Student: Which surface of the target does this binder cover?

Tutor: A patch of strands and adjoining loops on a DUF551 domain-containing protein from Morganellaceae, with exposed aromatic side chains and a few charges. Every structure and binding outcome we discuss is computed, and none is measured.

Student: The target sequence is: MQGANWVKCSEKNPERVKFILFYAGGETHAGWMLEEGCGFYSIKISKWFDYSDVTYWCDLPLPPTPEGE

The starting antibody Fv, numbered sequentially along each chain, is: VH: QVQLLQSGAELVRPGASVTLSCKASGYNFAFYPTHWVKQTPVRGLDWIGAFLPFVDHTASNQKVKGRAILTADKSSSTAYMELRSLTSEDSAVYYCTRPGGKPSDTVWGTGTTVTVSS VL: DVLMTQTPLSLPVSLGGQASISCRSSQSLLLGDGYTVLEWYLQKPGQSPKLLIYKGSNRLSGVPDRFSGSGSGTDFTLKISRVETEDLGVYYCFQDLQIPYTFGGGTKLEIK

Predicted complex (target, then binder):
Amino acid sequence: MQGANWVKCSEKNPERVKFILFYAGGETHAGWMLEEGCGFYSIKISKWFDYSDVTYWCDLPLPPTPEGE
Amino acid sequence: QVQLLQSGAELVRPGASVTLSCKASGYNFAFYPTHWVKQTPVRGLDWIGAFLPFVDHTASNQKVKGRAILTADKSSSTAYMELRSLTSEDSAVYYCTRPGGKPSDTVWGTGTTVTVSS
Amino acid sequence: DVLMTQTPLSLPVSLGGQASISCRSSQSLLLGDGYTVLEWYLQKPGQSPKLLIYKGSNRLSGVPDRFSGSGSGTDFTLKISRVETEDLGVYYCFQDLQIPYTFGGGTKLEIK
Repeated sequence: MQGANWVKCSEKNPERVKFILFYAGGETHAGWMLEEGCGFYSIKISKWFDYSDVTYWCDLPLPPTPEGE
Repeated sequence: QVQLLQSGAELVRPGASVTLSCKASGYNFAFYPTHWVKQTPVRGLDWIGAFLPFVDHTASNQKVKGRAILTADKSSSTAYMELRSLTSEDSAVYYCTRPGGKPSDTVWGTGTTVTVSS
Repeated sequence: DVLMTQTPLSLPVSLGGQASISCRSSQSLLLGDGYTVLEWYLQKPGQSPKLLIYKGSNRLSGVPDRFSGSGSGTDFTLKISRVETEDLGVYYCFQDLQIPYTFGGGTKLEIK
């Protein structure tokens, strides 16, 4: 698995309500952005971060291809 | 507007179970966690847990694991908390709350009083 | 568990006076780059709790500037200048950094 391609929120927002990784409070979180300018939800700590507190995001890696497909 | 409407007061016997409901309106229920908080005069506010329908995720206080079951019905936008094996220490006001994407958007229900009579 | 210790439990004040409420956590509430995961709530009699301060010091929209949150790491303070009758009730500090999330024991602000 290669490292994540982090994207600055100032350059491009993630797709709404898509499962992503994001960086907030000096830590990586899994979750989603609700709407541009709203907030990001962290599953790890069950908490919303304000949009302005999130600096980077990236897509989750694609799942491995199931054997025997 | 955004509202959380909680079910009415409950009077129950020790050892029984009760299910409390929290009906949400004014927002997309599936994408927000609903939290449950217990309040007694002596202990104040105690966090019980949260359920997030979008990913079927539960986070809960270990002290109530197995006794407090958190669920939701997305079609009715209703969160549920079942409390099992009730004792007098479960007598309390129970709130549901939904934190917002912005802190100013956080909403609390009106509370449900549960009385466990001996 | 993160233990949240609030003092005092009861705080009588004169109208127009000042109040200071302390909250201590058993573990640091700082995330990796200084983000503080600490909130202050007010519960007025007969009402649900309401958020006042988030991130340790940020006032929610509509909260008067006579409310001031400060502190670092494990020691936090809520100060209220020029106390008014609408400020009376029970104040709680709260952390949602680590499950189980925990509240302080509460501080009842009341008139002398």

How does VH Phe31Ile/Pro33Tyr/Pro99Met stack up against this starting template?

Tutor: Behind it, in the prediction. In the template, VH Phe31 rests on target Val17, VH Pro33 meets target Tyr41, and VH Pro99 makes a backbone hydrogen bond to target Trp48. The mutant cannot be placed reliably on the target, so contacts cannot tell us which mutation is responsible.

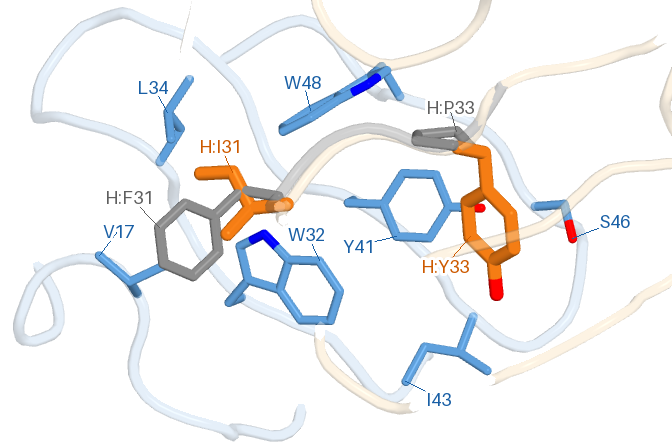
VH Phe31Ile/Pro33Tyr laid onto the template's pose near target Val17 and Tyr41, with old side chains gray, new ones orange and target residues blue. These views use one predicted model apiece and draw its polar contacts as dashes; the description keeps to bonds found in a majority of the models.

Student: Should VH Phe54Val/His57Trp/Gly100Glu bind worse than the template?

Tutor: No, it is predicted to bind about the same. Shrinking VH Phe54 gives up its contact with target Trp32, and VH Tyr32, Leu52 and Val55 also lose packing. However, VH Trp57 reaches target Tyr41 and VH Glu100 lies against target Trp48, where the old residues hardly met the target. Gains and losses may cancel, and the template stays.

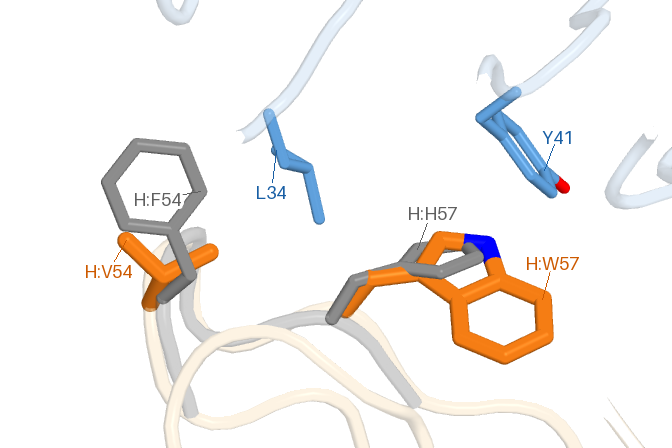
VH Phe54Val/His57Trp near target Leu34 and Tyr41, with the old binder laid onto the new pose.

Student: How would you rate VH Val55Ile/Gly101Pro for binding?

Tutor: Beneficial, with a large predicted gain, so this becomes the template. VH Ile55 keeps valine's contact with target Phe19 and extends to target Trp32. VH Gly101 only skims the surface, whereas proline settles against target Cys38, Gly39 and Trp48. Both mutations add nonpolar surface, and proline may also stiffen CDR-H3, but their contributions cannot be separated.

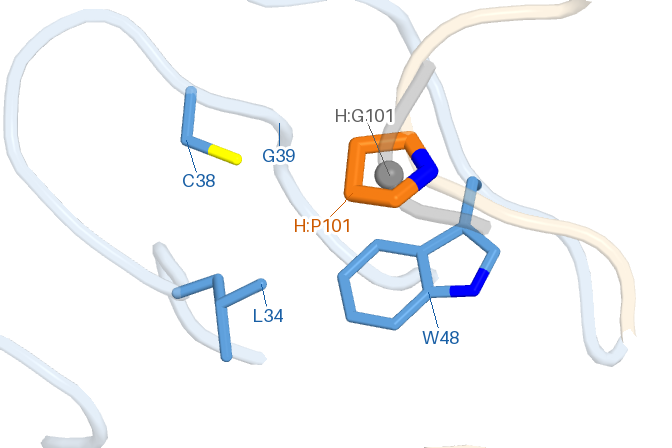
VH Gly101Pro beside target Leu34, Cys38, Gly39 and Trp48.

Student: Could VH Tyr32Glu give a tighter hold?

Tutor: No, the modelled hold is looser, so tyrosine stays. Both side chains lie against target Leu34 and Trp48, but glutamate puts a charge where an aromatic ring probably suits those nonpolar neighbours better. A new hydrogen bond from VH Asn28 to target Glu35 apparently does not compensate.

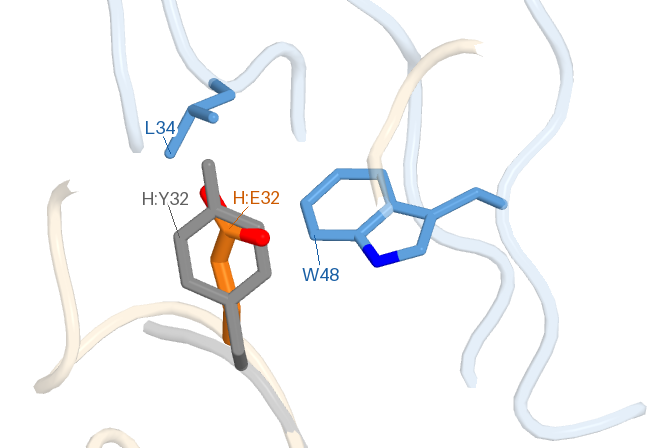
VH Tyr32Glu beside target Leu34 and Trp48.

Student: Would VH Leu52Tyr with VL Tyr35Phe be a stronger or weaker candidate?

Tutor: Weaker, the prediction suggests. VH Tyr52 keeps leucine's packing against target Trp32 and Tyr41 and adds a hydrogen bond to that tryptophan. VL Phe35 retains its packing but lacks the hydroxyl that bonds to target Asp53. VL Gly32 and Asp33 also lose backbone hydrogen bonds to target Gly25. These polar losses may outweigh the gain, and neither mutation is kept.

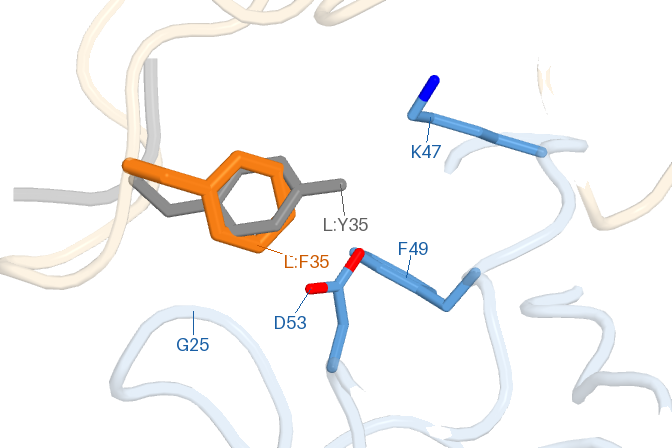
VL Tyr35Phe among target Gly25, Lys47, Phe49 and Asp53.

Student: How does VL Leu31Asp compare with the template?

Tutor: It comes out ahead in predicted binding and is carried forward. Leucine touches target Gly25, Glu27 and Phe49, while aspartate keeps only the glycine. Nearby, VL Asp33 changes how it hydrogen-bonds to that glycine's backbone, and VL Ile99 gains contact with target Ile45. A small polar residue may let CDR-L1 sit more comfortably, though the contacts do not clearly explain the gain.

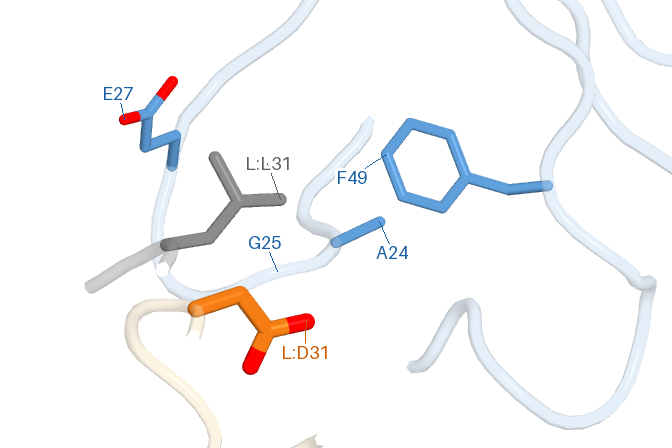
VL Leu31Asp near target Ala24, Gly25, Glu27 and Phe49.

Student: Should we expect VH Leu52Phe/His57Asp/Gly100His to bind worse?

Tutor: Yes, it is predicted to be far worse than the template. VH Phe52 meets target Trp32 and Tyr41 as leucine does, and VH Asp57 and His100 remain at the fringe of contact. Elsewhere, VH Lys102 loses its salt bridge to target Asp50. That loss or the extra bulk could matter, but no single mutation can be blamed.

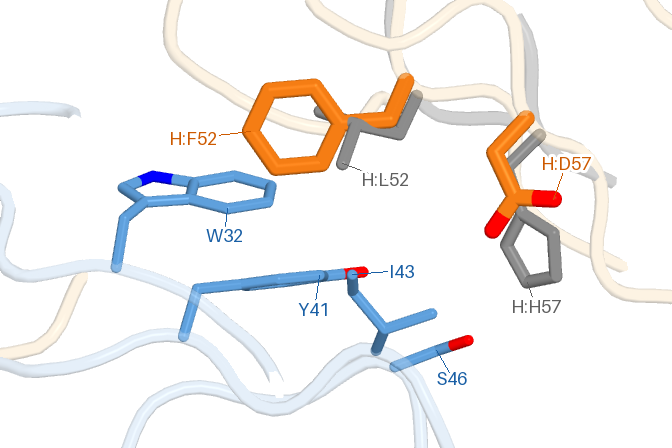
VH Leu52Phe/His57Asp near target Trp32, Tyr41 and Ile43.

Student: What is your rating of VH Phe31Leu/Pro33Leu with VL Tyr35Arg?

Tutor: Harmful, by a large computed margin. VH Leu31 keeps target Val17 and adds Leu34, and VL Arg35 turns a glancing contact with target Asp53 into a salt bridge. But VH Leu33 trades target Trp48 for Ser46, and VH Pro99 loses its backbone bond to that tryptophan. The larger residue at VH position 33 may disturb the fit.

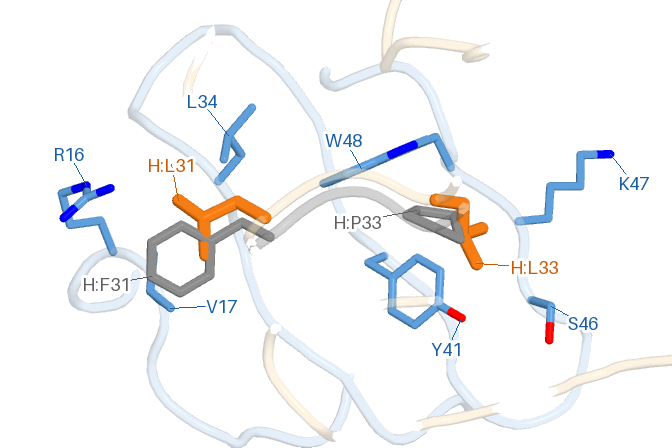
VH Phe31Leu/Pro33Leu near target Val17, Leu34, Tyr41 and Trp48.

Student: Could VH Pro33Phe alone tighten the hold?

Tutor: No, the predicted hold is far looser. Phenylalanine keeps target Tyr41 but also swaps Trp48 for Ser46. VH Leu52 loses target Tyr41, and VH Ile55 loses target Trp32. This isolates the position: compact proline seems to fit where larger side chains displace their neighbours, consistent with the tyrosine and leucine mutants.

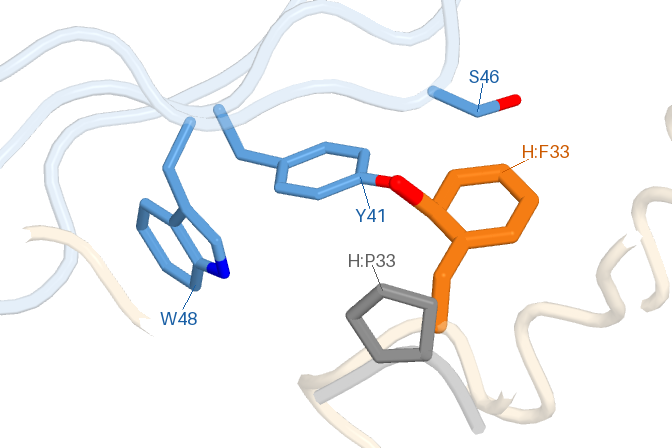
VH Pro33Phe beside target Tyr41, Ser46 and Trp48.

Student: Is VL Ile99Arg/Tyr101Glu a stronger or weaker candidate?

Tutor: Weaker, as modelled, so the template stands. VL Arg99 still leans on target Ile45. VL Tyr101 hydrogen-bonds to the backbone of target Ile45 and Ser46, whereas glutamate finds no lasting contact. It is shorter and normally cannot donate a side-chain hydrogen bond, which may explain part of the loss.

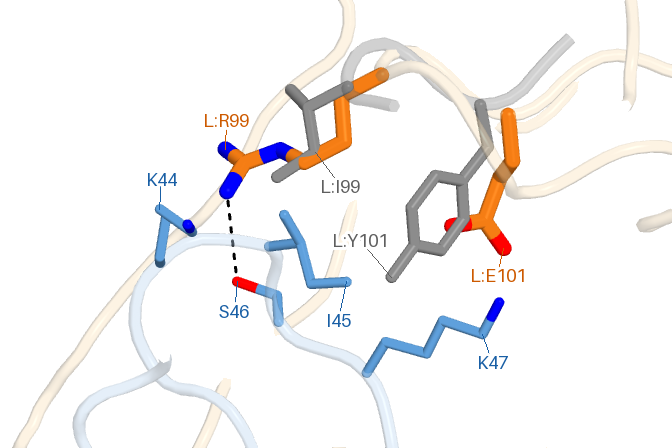
VL Ile99Arg/Tyr101Glu along target Lys44, Ile45, Ser46 and Lys47.

Student: Where does VH Leu52Asp/Phe54Leu with VL Tyr101His stand against the template?

Tutor: Ahead in the prediction, and all three mutations join the template. VH Asp52 and Leu54 both stay on target Trp32, though the first gives up target Tyr41 and the second Val17 and Phe19. VL His101 keeps the bond to the backbone of target Ile45 and rests against Ser46. VH Pro33, His35 and His57 gain contacts with target Trp32, Ser46 and Ile43, respectively. Less bulk may allow closer seating, but the credit belongs to the set.

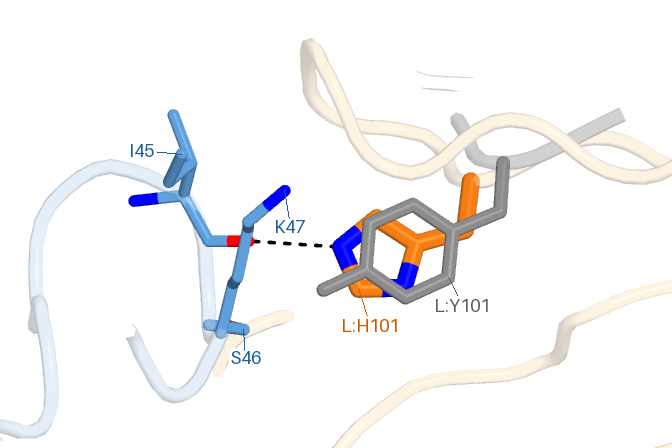
VL Tyr101His beside target Ile45, Ser46 and Lys47.

Student: Would VH Phe31Leu/Pro99Ser bind worse than this template?

Tutor: No, about the same is expected, and neither is adopted. VH Leu31 covers target Val17 and Leu34 as phenylalanine does. VH Ser99 preserves the hydrogen bond to target Trp48, plausibly because a backbone bond does not require proline's ring.

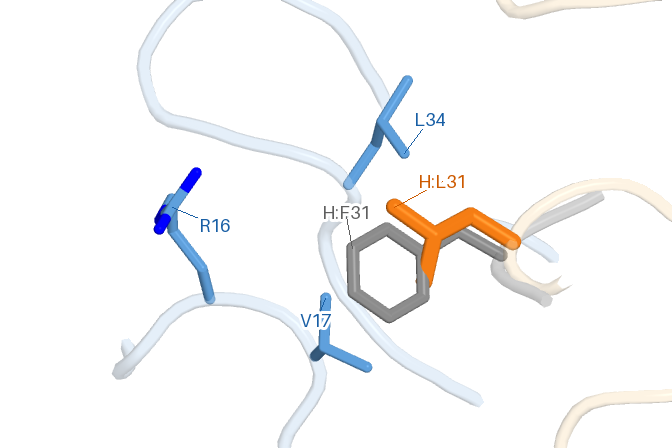
VH Phe31Leu near target Arg16, Val17 and Leu34.

Student: How do you rate VH His57Leu with VL Ile99Leu?

Tutor: Most likely neutral for predicted binding, leaving the template unchanged. VH position 57 still touches target Ile43, and VL position 99 still touches target Ile45. Leucine seems to serve equally well against these nonpolar side chains.

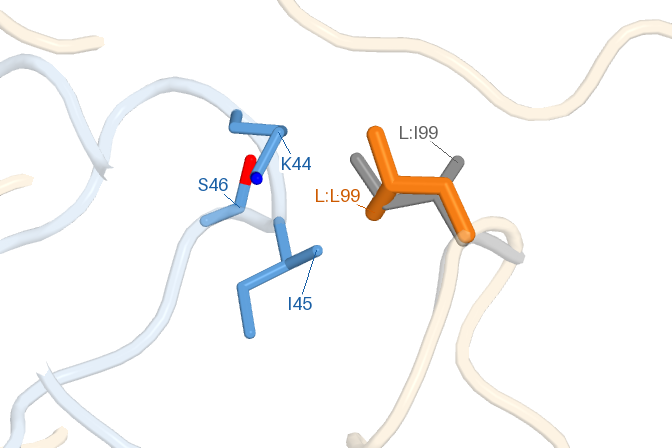
VL Ile99Leu near target Lys44, Ile45 and Ser46.

Student: Might VH Ala50Leu/Leu54Gly with VL Ile99Val grip more tightly?

Tutor: No, the computed grip is looser. VH Leu50 reaches target Ser46, which alanine only grazes, but VH His35 loses its contact there. VH Gly54 has no side chain to cover target Trp32, and VH Pro33 loses that tryptophan too. VL Val99 retains target Ile45, so the VH mutations are the likelier cause.

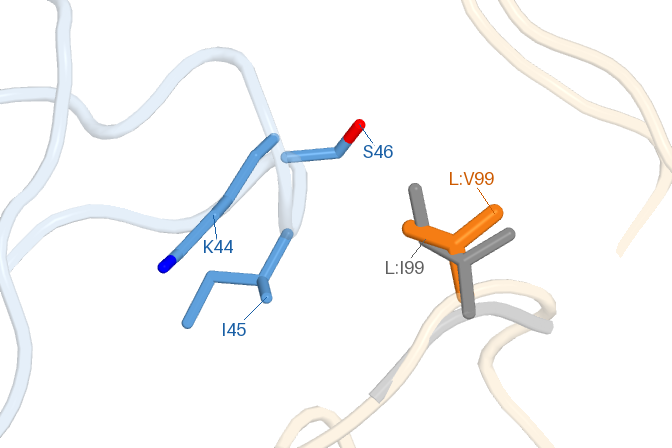
VL Ile99Val near target Lys44, Ile45 and Ser46.

Student: Would VH Phe31Leu by itself be stronger or weaker?

Tutor: Neither; it looks equivalent in the prediction, and phenylalanine stays. Contacts with target Val17 and Leu34 persist, while VH Leu54 gains target Val17 and VH Pro33 loses target Trp32. A nonpolar side chain seems sufficient here without an aromatic ring.

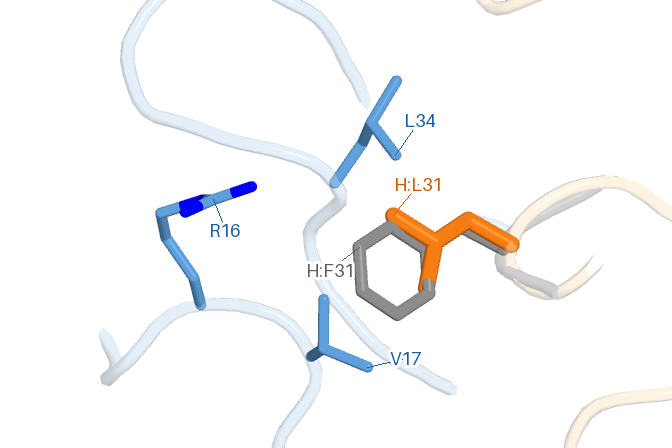
VH Phe31Leu beside target Arg16, Val17 and Leu34.

Student: Which design is best overall?

Tutor: The one carrying VH Leu52Asp/Phe54Leu/Val55Ile/Gly101Pro and VL Leu31Asp/Tyr101His. It is predicted to bind far better than the start, with a confidently modelled interface. Its sequence is: VH: QVQLLQSGAELVRPGASVTLSCKASGYNFAFYPTHWVKQTPVRGLDWIGAFDPLIDHTASNQKVKGRAILTADKSSSTAYMELRSLTSEDSAVYYCTRPGPKPSDTVWGTGTTVTVSS VL: DVLMTQTPLSLPVSLGGQASISCRSSQSLLDGDGYTVLEWYLQKPGQSPKLLIYKGSNRLSGVPDRFSGSGSGTDFTLKISRVETEDLGVYYCFQDLQIPHTFGGGTKLEIK

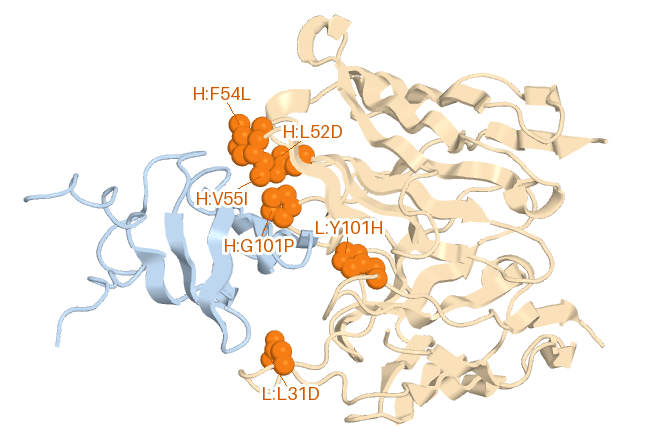
The final complex, with the target pale blue, the binder pale orange and side chains that differ from the start as orange spheres.

Student: So what does this target want from a binder?

Tutor: The predictions favor compact packing around its aromatic residues. VH Pro33 fits against target Trp32 and Tyr41, VH Asp52 and Leu54 help cover that tryptophan, and aromatic VH Tyr32 joins VH Pro101 on target Leu34 and Trp48.

Around that core, they favor small polar VL Asp31 by target Gly25 and a hydrogen-bond donor at VL position 101 for the backbone of target Ile45. Salt bridges join VH Lys102, VL Lys55 and VL Asp96 to target Asp50, Asp53 and Lys47, respectively, though no mutant tests them directly. VH positions 31 and 57 and VL position 99 tolerate leucine.

The clearest things to avoid are bulk at VH position 33 and a negative charge at VH position 32. Aromatics at VH position 52, glycine at VH position 54 and glutamate at VL position 101 also look unfavorable, although each appears only alongside other mutations.